Reading a minibinder's interface with a Helicobacter methyltransferase

The starting design is a helical minibinder of 94 residues, modelled with its third and fourth helices lying against a class I SAM-dependent methyltransferase from Helicobacter. Every structure and binding effect here is inferred by computation, and none has been observed.

Target sequence: DFLQIRGGGGDMLFIDSSHLCRPFGDVNRELFEILPSLKKGVIVHFHDIIYPFEYPKVWTLEQRRAYNEAYILRAFLQYNKDFEILFWGSFLCNRSKIKDYGLFGGGSIYLRKKG

Starting binder sequence: SLRRLFERFIRRLRRRGVSERLLDIFRRAYRETRRASSIDEQLRVQDEFLDLLEREARESGISEERFRRIIKAYLRLFKRHLFLFIQYGPPPPD

Predicted complex (target, then binder):
């Protein structure tokens, strides 16, 4: 599910995908077609990308979610100079054991297109 | 701008008695993160910074509760920066 949000100063792309990269699926299109085509300055929001690019055990073992988007996004972003992280609440929250849902940011990562 | 928000964050911490040694660690992290050219570098710098900050806080006798409050303030800095991006747009290129 893709939403473009225009703010006073720039565009924001909200991505809440299937979270499962499959042949001809949305995760492939968003990562390899949409993200590379974005204009400089666009903010990209990904839902459910939690530090350290891993899914909670409860989701996998008990709820049997077979998500893999985080791993592929990690690979896409590794050494990528065209994006930067603006906000990733789960990084500091998980690293420092902070339990604050507002600061955690709902498990989202916010990126900015640089180039 | 993130620079302005960062300077305000530093002043607030100083007013609350955070040592110059801790503040210098934040200043170094700010400079190094601004120089990162990729997300991998950005995350590596922040990860190393947090290790260093945790060690310094422990050696200085800062309670875990106070340390988490400092990190929450640091995280709010980035959340505020994101909000300003959304409201006013990206800052001029570096």
């Amino acid at each position: 599910d893709f939403l473009q949000i225009r703010g006073g100063g720039g565009d924001m792309l909200f991505i809440d995908s299937s979270h499962l990269c499959r042949p001809f699926g949305d995760v492939n299109r968003e990562l390899f077609e949409i993200l590379p085509s974005l204009k400089k300055g666009v903010i990209v929001h990904f839902h459910d990308i939690i530090y350290p690019f891993e899914y909670p055990k409860v989701w996998t073992l008990e709820q049997r979610r077979a998500y893999n988007e985080a791993y592929i996004l990690r690979a896409f972003l590794q050494y990528n100079k065209d994006f930067e992280i603006l906000f990733w609440g789960s990084f500091l929250c998980n690293r420092s054991k902070i339990k604050d849902y507002g600061l955690f940011g709902g498990g989202s990562i916010y990126l900015r297109k640089k180039g | 701008s993130l620079r302005r928000l960062f300077e305000r964050f530093i002043r607030r911490l100083r007013r609350r008695g955070v040592s110059e040694r801790l503040l210098d660690i934040f200043r170094r992290a700010y400079r190094e993160t601004r120089r990162a050219s990729s997300i991998d570098e950005q995350l590596r710098v922040q990860d190393e910074f947090l290790d260093l900050l945790e060690r310094e806080a422990r050696e200085s006798g800062i309670s875990e509760e106070r340390f988490r409050r400092i990190i929450k303030a640091y995280l709010r800095l980035f959340k505020r920066h994101l909000f300003l991006f959304i409201q006013y747009g990206p800052p001029p290129p570096d």

The binder's third helix runs from the target's L77 and I85, past F91, to R95. Its fourth helix covers the target's I98, L103, F87 and L86. Each new design is made from the best design so far and compared with it.

The binder's Q46 touches the target's F91, its L50 touches F91, L92 and R95, and its Y74 touches L92. True or false: Q46N, L50W and Y74M together boost predicted affinity. False; it goes down. N46 keeps its partner, W50 trades L92 for S96, and M74 has no steady contact. Uncovering the target's greasy L92 may be the cost.

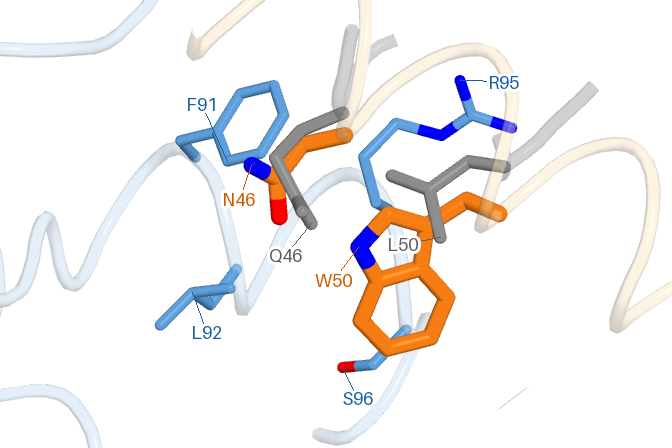
L50W and Q46N near the target's F91, L92, R95 and S96, with old side chains gray, new ones orange and target residues blue. Dashes in these pictures mark polar contacts in a single prediction; the discussion ignores those that don't recur across predictions.

The binder's D40 rests on the target's Q78, D51 forms a salt bridge with R95, and R68 lies against I98. Do D40E, D51E and R68G reduce the modelled hold? Yes, greatly. E40 still meets Q78, but E51 and G68 hardly reach their partners. Glycine offers no side chain and tends to loosen helices, which could contribute.

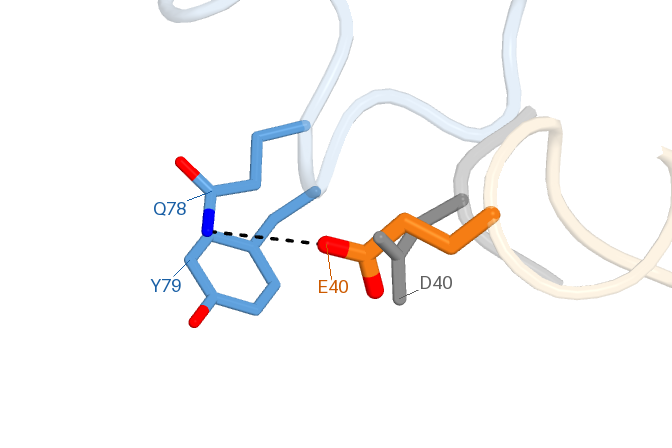
D40E beside the target's Q78 and Y79.

The binder's Q42 hydrogen-bonds to the backbone of the target's I85, while L50 covers F91, L92 and R95. If your budget allows only predicted improvements, does Q42E with L50M qualify? It doesn't; computed binding falls sharply. E42 loses the bond and M50 lets go of F91. Glutamate lacks glutamine's hydrogen-bond donor, a plausible handicap beside this strand.

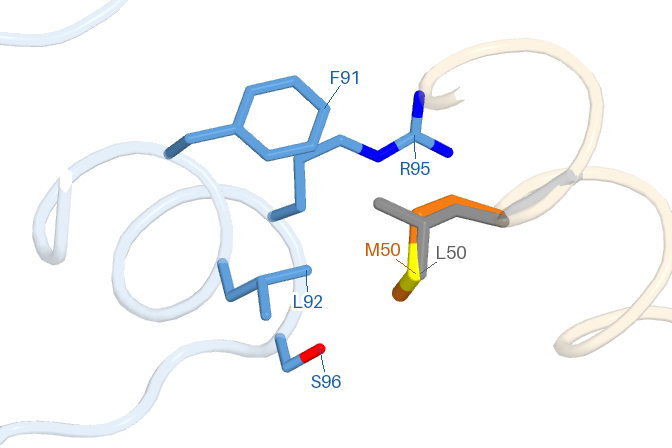
L50M with the target's F91, L92, R95 and S96.

Suppose the binder acquires Q46F, D51H and F85R, at positions that meet the target's F91, its R95, and its I43, L86 and R112, respectively. Which way would predicted binding move? Far downward. The binder adopts another pose, with F46 against the target's I98 and Y101, and neither H51 nor R85 holding a partner. Repulsion between the new arginine and the target's R112 is one possible cause.

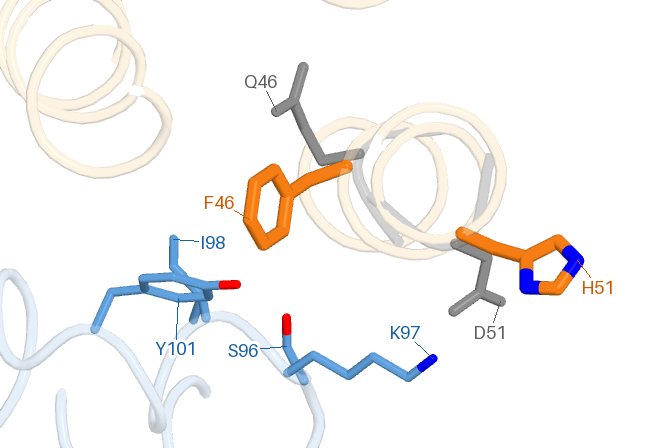
Q46F and D51H near the target's I98 and Y101, with the old binder laid onto the new pose.

The binder's I39 nestles among the target's L77, F83, E84 and I85, its Q42 bonds to I85, and its L43 meets I85, W88 and F91. True or false: I39Y, Q42R and L43M raise computed affinity. False; it drops steeply. The binder cannot be placed reliably, so there are no new contacts to read. Longer side chains may simply crowd this patch.

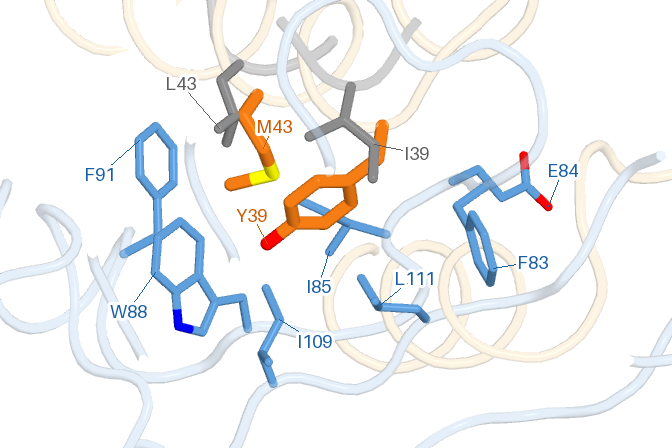
I39Y and L43M near the target's F83, I85, W88 and F91, with the variant laid onto the earlier design's pose.

The binder's R21 has no steady partner, D47 holds the target's R95 by a salt bridge and a backbone hydrogen bond, and L82 touches L86, F87 and Y110. Do R21G, D47E and L82F weaken the predicted grip? Yes, by a lot. G21 stays out of contact, E47 turns to the target's Y51 and F91, and F82 keeps only Y110. Both interface replacements are larger and may fit less well.

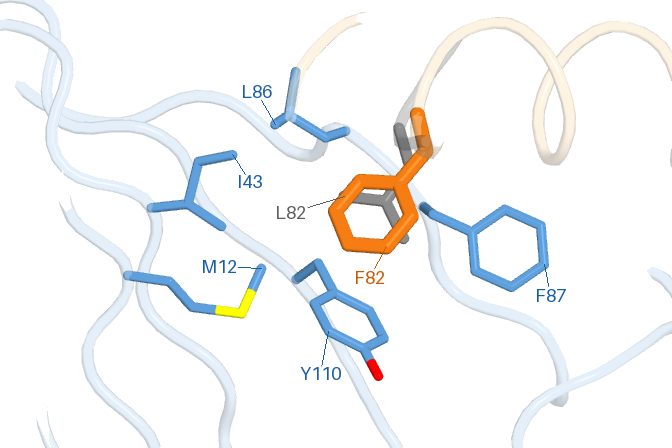
L82F with the target's L86, F87 and Y110.

Next come I39M, in the patch around the target's L77 and I85; L75Y, where leucine touches the target's F87, G89, L92 and L103; and H81V, where histidine grazes L86. Would they earn a place on that budget? No; predicted binding declines. The pose shifts, M39 trades F83 and E84 for F53 and Q78, Y75 meets L92 and F104, and V81 has no lasting contact. Tyrosine may be too bulky here.

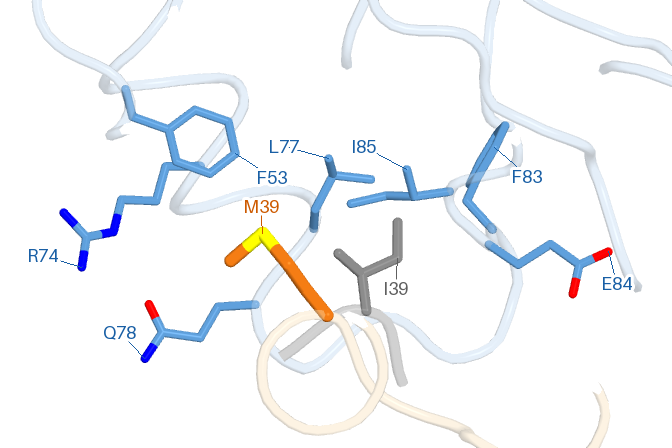
I39M among the target's F53, L77, Q78, F83 and I85.

The binder's A36 brushes the target's K114, and R76 leans on L103. With A36L and R76V, where does modelled binding go? A long way down. L36 still only brushes K114, V76 moves to F104, and the binder's L50 loses the target's F91. Valine suits helices poorly, but the contacts do not clearly explain so large a fall.

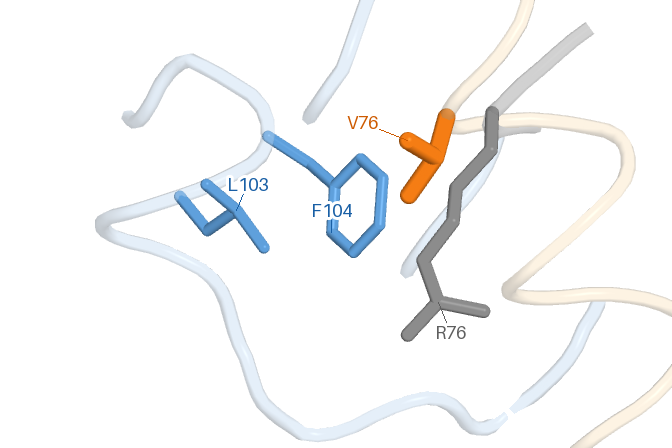
R76V beside the target's L103 and F104.

The binder's E54 forms a salt bridge with the target's R95, and L75 sits between F87, L92 and L103. True or false: E54Q with L75A lifts predicted affinity. False; it stays about level. Q54 bonds to the backbone of R95, A75 touches L103 and F104, and the binder's F78 settles against F87. New contacts may offset the lost ones. The starting design remains the best design so far.

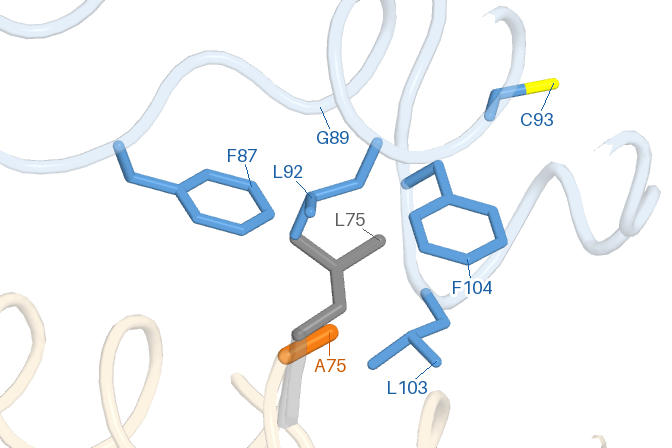
L75A with the target's F87, L92, L103 and F104.

Now take L75A with F78L and F85N. The binder's L75 still touches the target's F87, L92 and L103, F78 only skims L86 and F87, and F85 lies against I43, L86 and R112. Is the computed hold reduced? No, it becomes firmer, and all three replacements carry forward. A75 meets L103 and F104, L78 rests on F87, and N85 hydrogen-bonds to R112. Smaller side chains may let the helix seat better, though no single replacement can claim the gain.

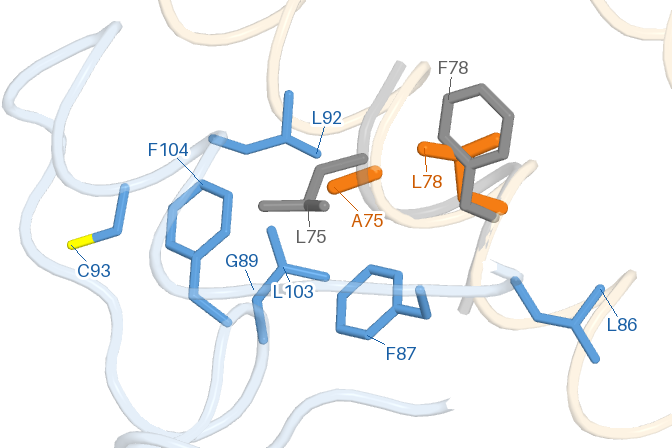
L75A and F78L near the target's L86, F87, L103 and F104.

In this updated binder, I39 still sits by the target's L77 and I85, Y74 touches L92, and L82 touches I43, L86 and Y110. Are I39H, Y74Q and L82N worth paying for? They aren't; predicted binding goes down. In a different pose, H39 bonds to the backbone of F83, Q74 meets F87, and N82 only grazes M12 and F14. These polar replacements probably suit the greasy surfaces poorly.

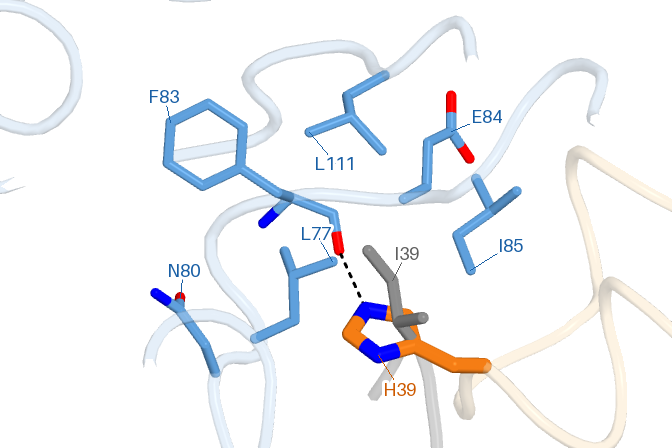
I39H with the target's L77, F83 and I85.

The binder's E54 now scarcely reaches the target's R95, while R68 and I71 both cover I98. Which direction would E54A, R68D and I71T take computed binding? Downward. A54 has no steady partner, D68 only skirts the target's K97, I98 and K99, and T71 moves to S96. Shorter, more polar side chains leave I98 less covered, a likely cost.

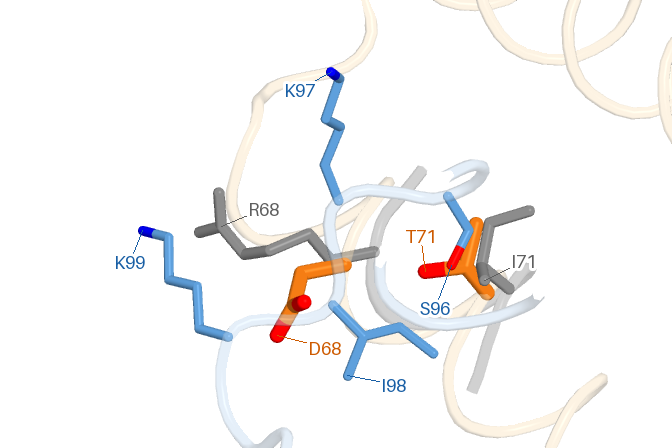
I71T and R68D near the target's S96, K97, I98 and K99.

The binder's I39 fills its patch by the target's L77 and I85, D51 pairs with R95, and Y88 skims G9 and G10. True or false: I39L, D51A and Y88F increase predicted affinity. False; it is roughly unchanged, and they are not kept. L39 touches F53, L77 and I85, A51 loses R95, and F88 skims the same glycines. Leucine seems an acceptable substitute, and this salt bridge appears dispensable.

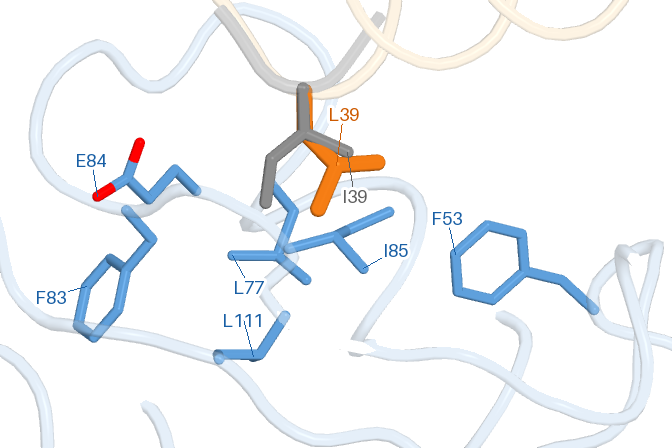
I39L among the target's F53, L77, F83 and I85.

The binder's L43 lies against the target's I85, W88 and F91, while E54 and R76 make only glancing contact with R95 and L103, respectively. Do L43H, E54D and R76L loosen the modelled hold? Yes, severely. H43 gives up I85 and W88, touching Y51 and F91. D54 has no steady partner, and L76 rests on L103. A polar ring probably fills this hydrophobic site less well than leucine.

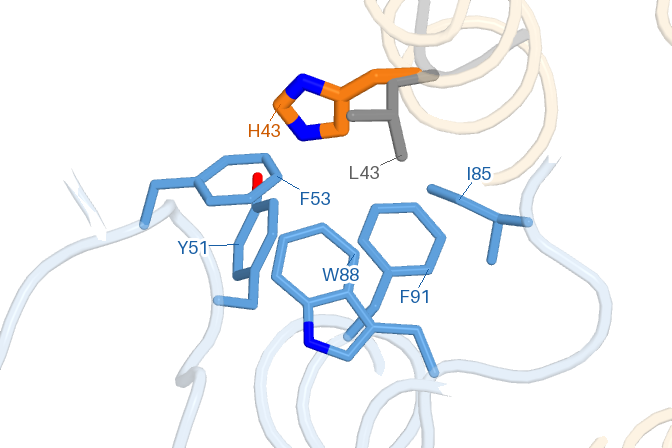
L43H with the target's Y51, I85, W88 and F91.

Consider L43F, at that same site by the target's I85, W88 and F91, with Y88W, where the binder skims G9 and G10. Does the pair make the budget? No; computed binding falls. F43 keeps leucine's partners and adds F53, and the binder's W88 only brushes the glycine loop. Nearby, the binder's S38, I39 and D40 each lose contact with a partner, suggesting that the ring displaces its neighbours.

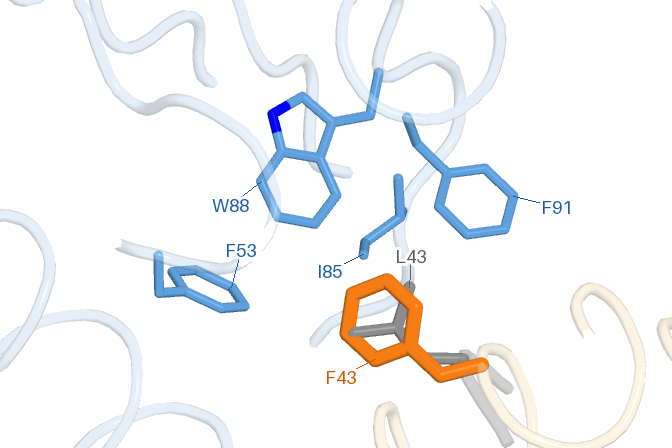
L43F among the target's F53, I85, W88 and F91.

The binder's D51 forms its salt bridge with the target's R95, and the binder's G89 hovers by G9 and G10. Given D51Q and G89S, which way would predicted binding move? Upward, and both replacements carry forward. Q51 hydrogen-bonds to the backbone of R95, and S89 to the backbone of the target's D11. Either bond could help, and serine may also steady the binder's tail.

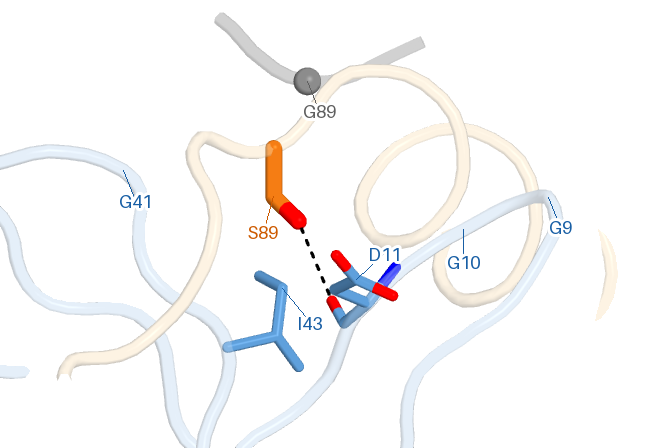
G89S beside the target's G9, G10 and D11.

In the best design so far, D47 touches the target's F91 and pairs with R95, R68 covers I98, and A75 meets L103 and F104. True or false: D47E, R68Y and A75M boost modelled affinity. False; it decreases. E47 keeps the salt bridge, Y68 stays on I98, and M75 reaches L92, I98 and F104. Yet the pose shifts and the binder's Q51 loses its backbone bond, perhaps because the added bulk nudges the helices aside.

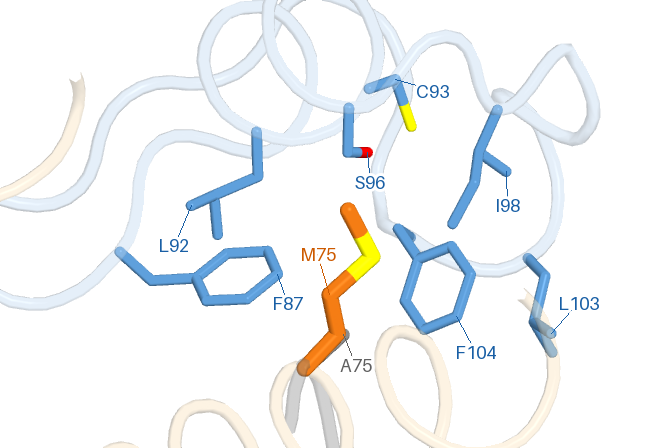
A75M with the target's L92, I98, L103 and F104.

The binder's K79 lies along the target's F87 and L103 and bonds to the backbone of L103. Its N85 touches I43 and L86 and bonds to R112. Do K79E and N85F reduce the predicted hold? Yes, they do. E79 hardly reaches F87, and F85 touches I43, L86 and R112 without a hydrogen bond. Neither new side chain can bond as the old one did, which probably matters.

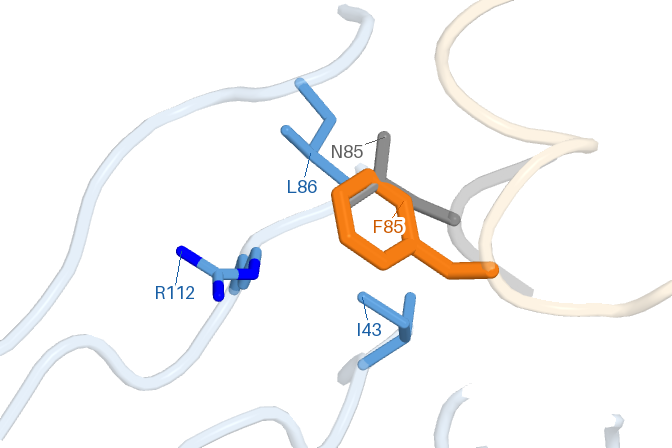
N85F with the target's I43, L86 and R112.

The binder's L43 meets the target's I85, W88 and F91, L50 touches R95, and P91 grazes D11 and V42. Do L43F, L50I and P91T qualify as a predicted improvement? They don't; computed binding drops sharply. F43 again adds F53, I50 stays on R95, and T91 has no steady partner. The binder's Q42, D47 and Q51 all give up interactions, so the third helix may be seated less well.

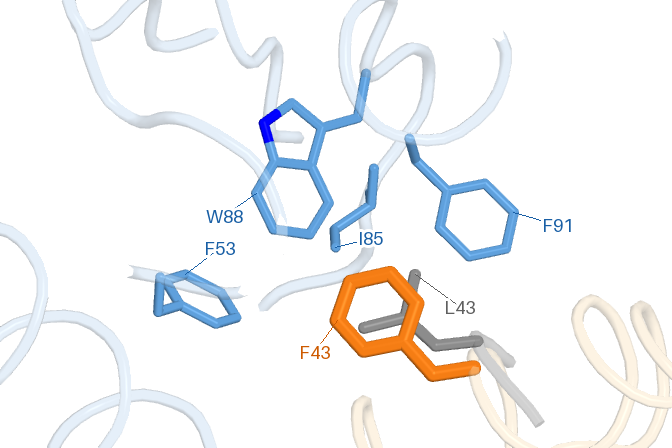
L43F near the target's F53, I85, W88 and F91.

The best design overall carries D51Q, L75A, F78L, F85N and G89S. It has a confidently modelled interface and is predicted to bind better than the start.

Final binder sequence: SLRRLFERFIRRLRRRGVSERLLDIFRRAYRETRRASSIDEQLRVQDEFLQLLEREARESGISEERFRRIIKAYARLLKRHLFLNIQYSPPPPD

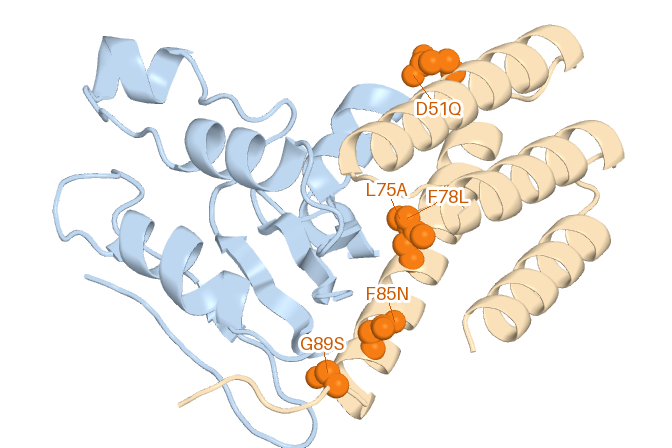
The whole final complex, with the target pale blue, the binder pale orange and side chains that differ from the start as orange spheres.

Because replacements came in groups, what this target wants is an inference. On the binder's third helix, the predictions favor isoleucine or leucine at 39 and leucine at 43, against the target's L77, I85, W88 and F91. They favor keeping the binder's Q42 for its backbone bond, Q46 against F91, and D47 and L50 beside R95. Position 51 needs no charge, and glutamine serves well there.

On the fourth helix, they favor R68 and I71 over the target's I98, Y74 against L92, a small alanine at 75, and leucines at 78 and 82 against F87 and L86. The binder's K79, N85 and S89 supply hydrogen bonds to the target's L103 backbone, R112 and D11 backbone, respectively.

The predictions discourage rings at binder positions 39 and 43, added bulk at 75, polar side chains at 71 and 82, a longer acid at 47, and acids at 42 and 79. Overall, they favor modestly sized hydrophobic side chains on the greasy patches, with hydrogen bonds around the edges.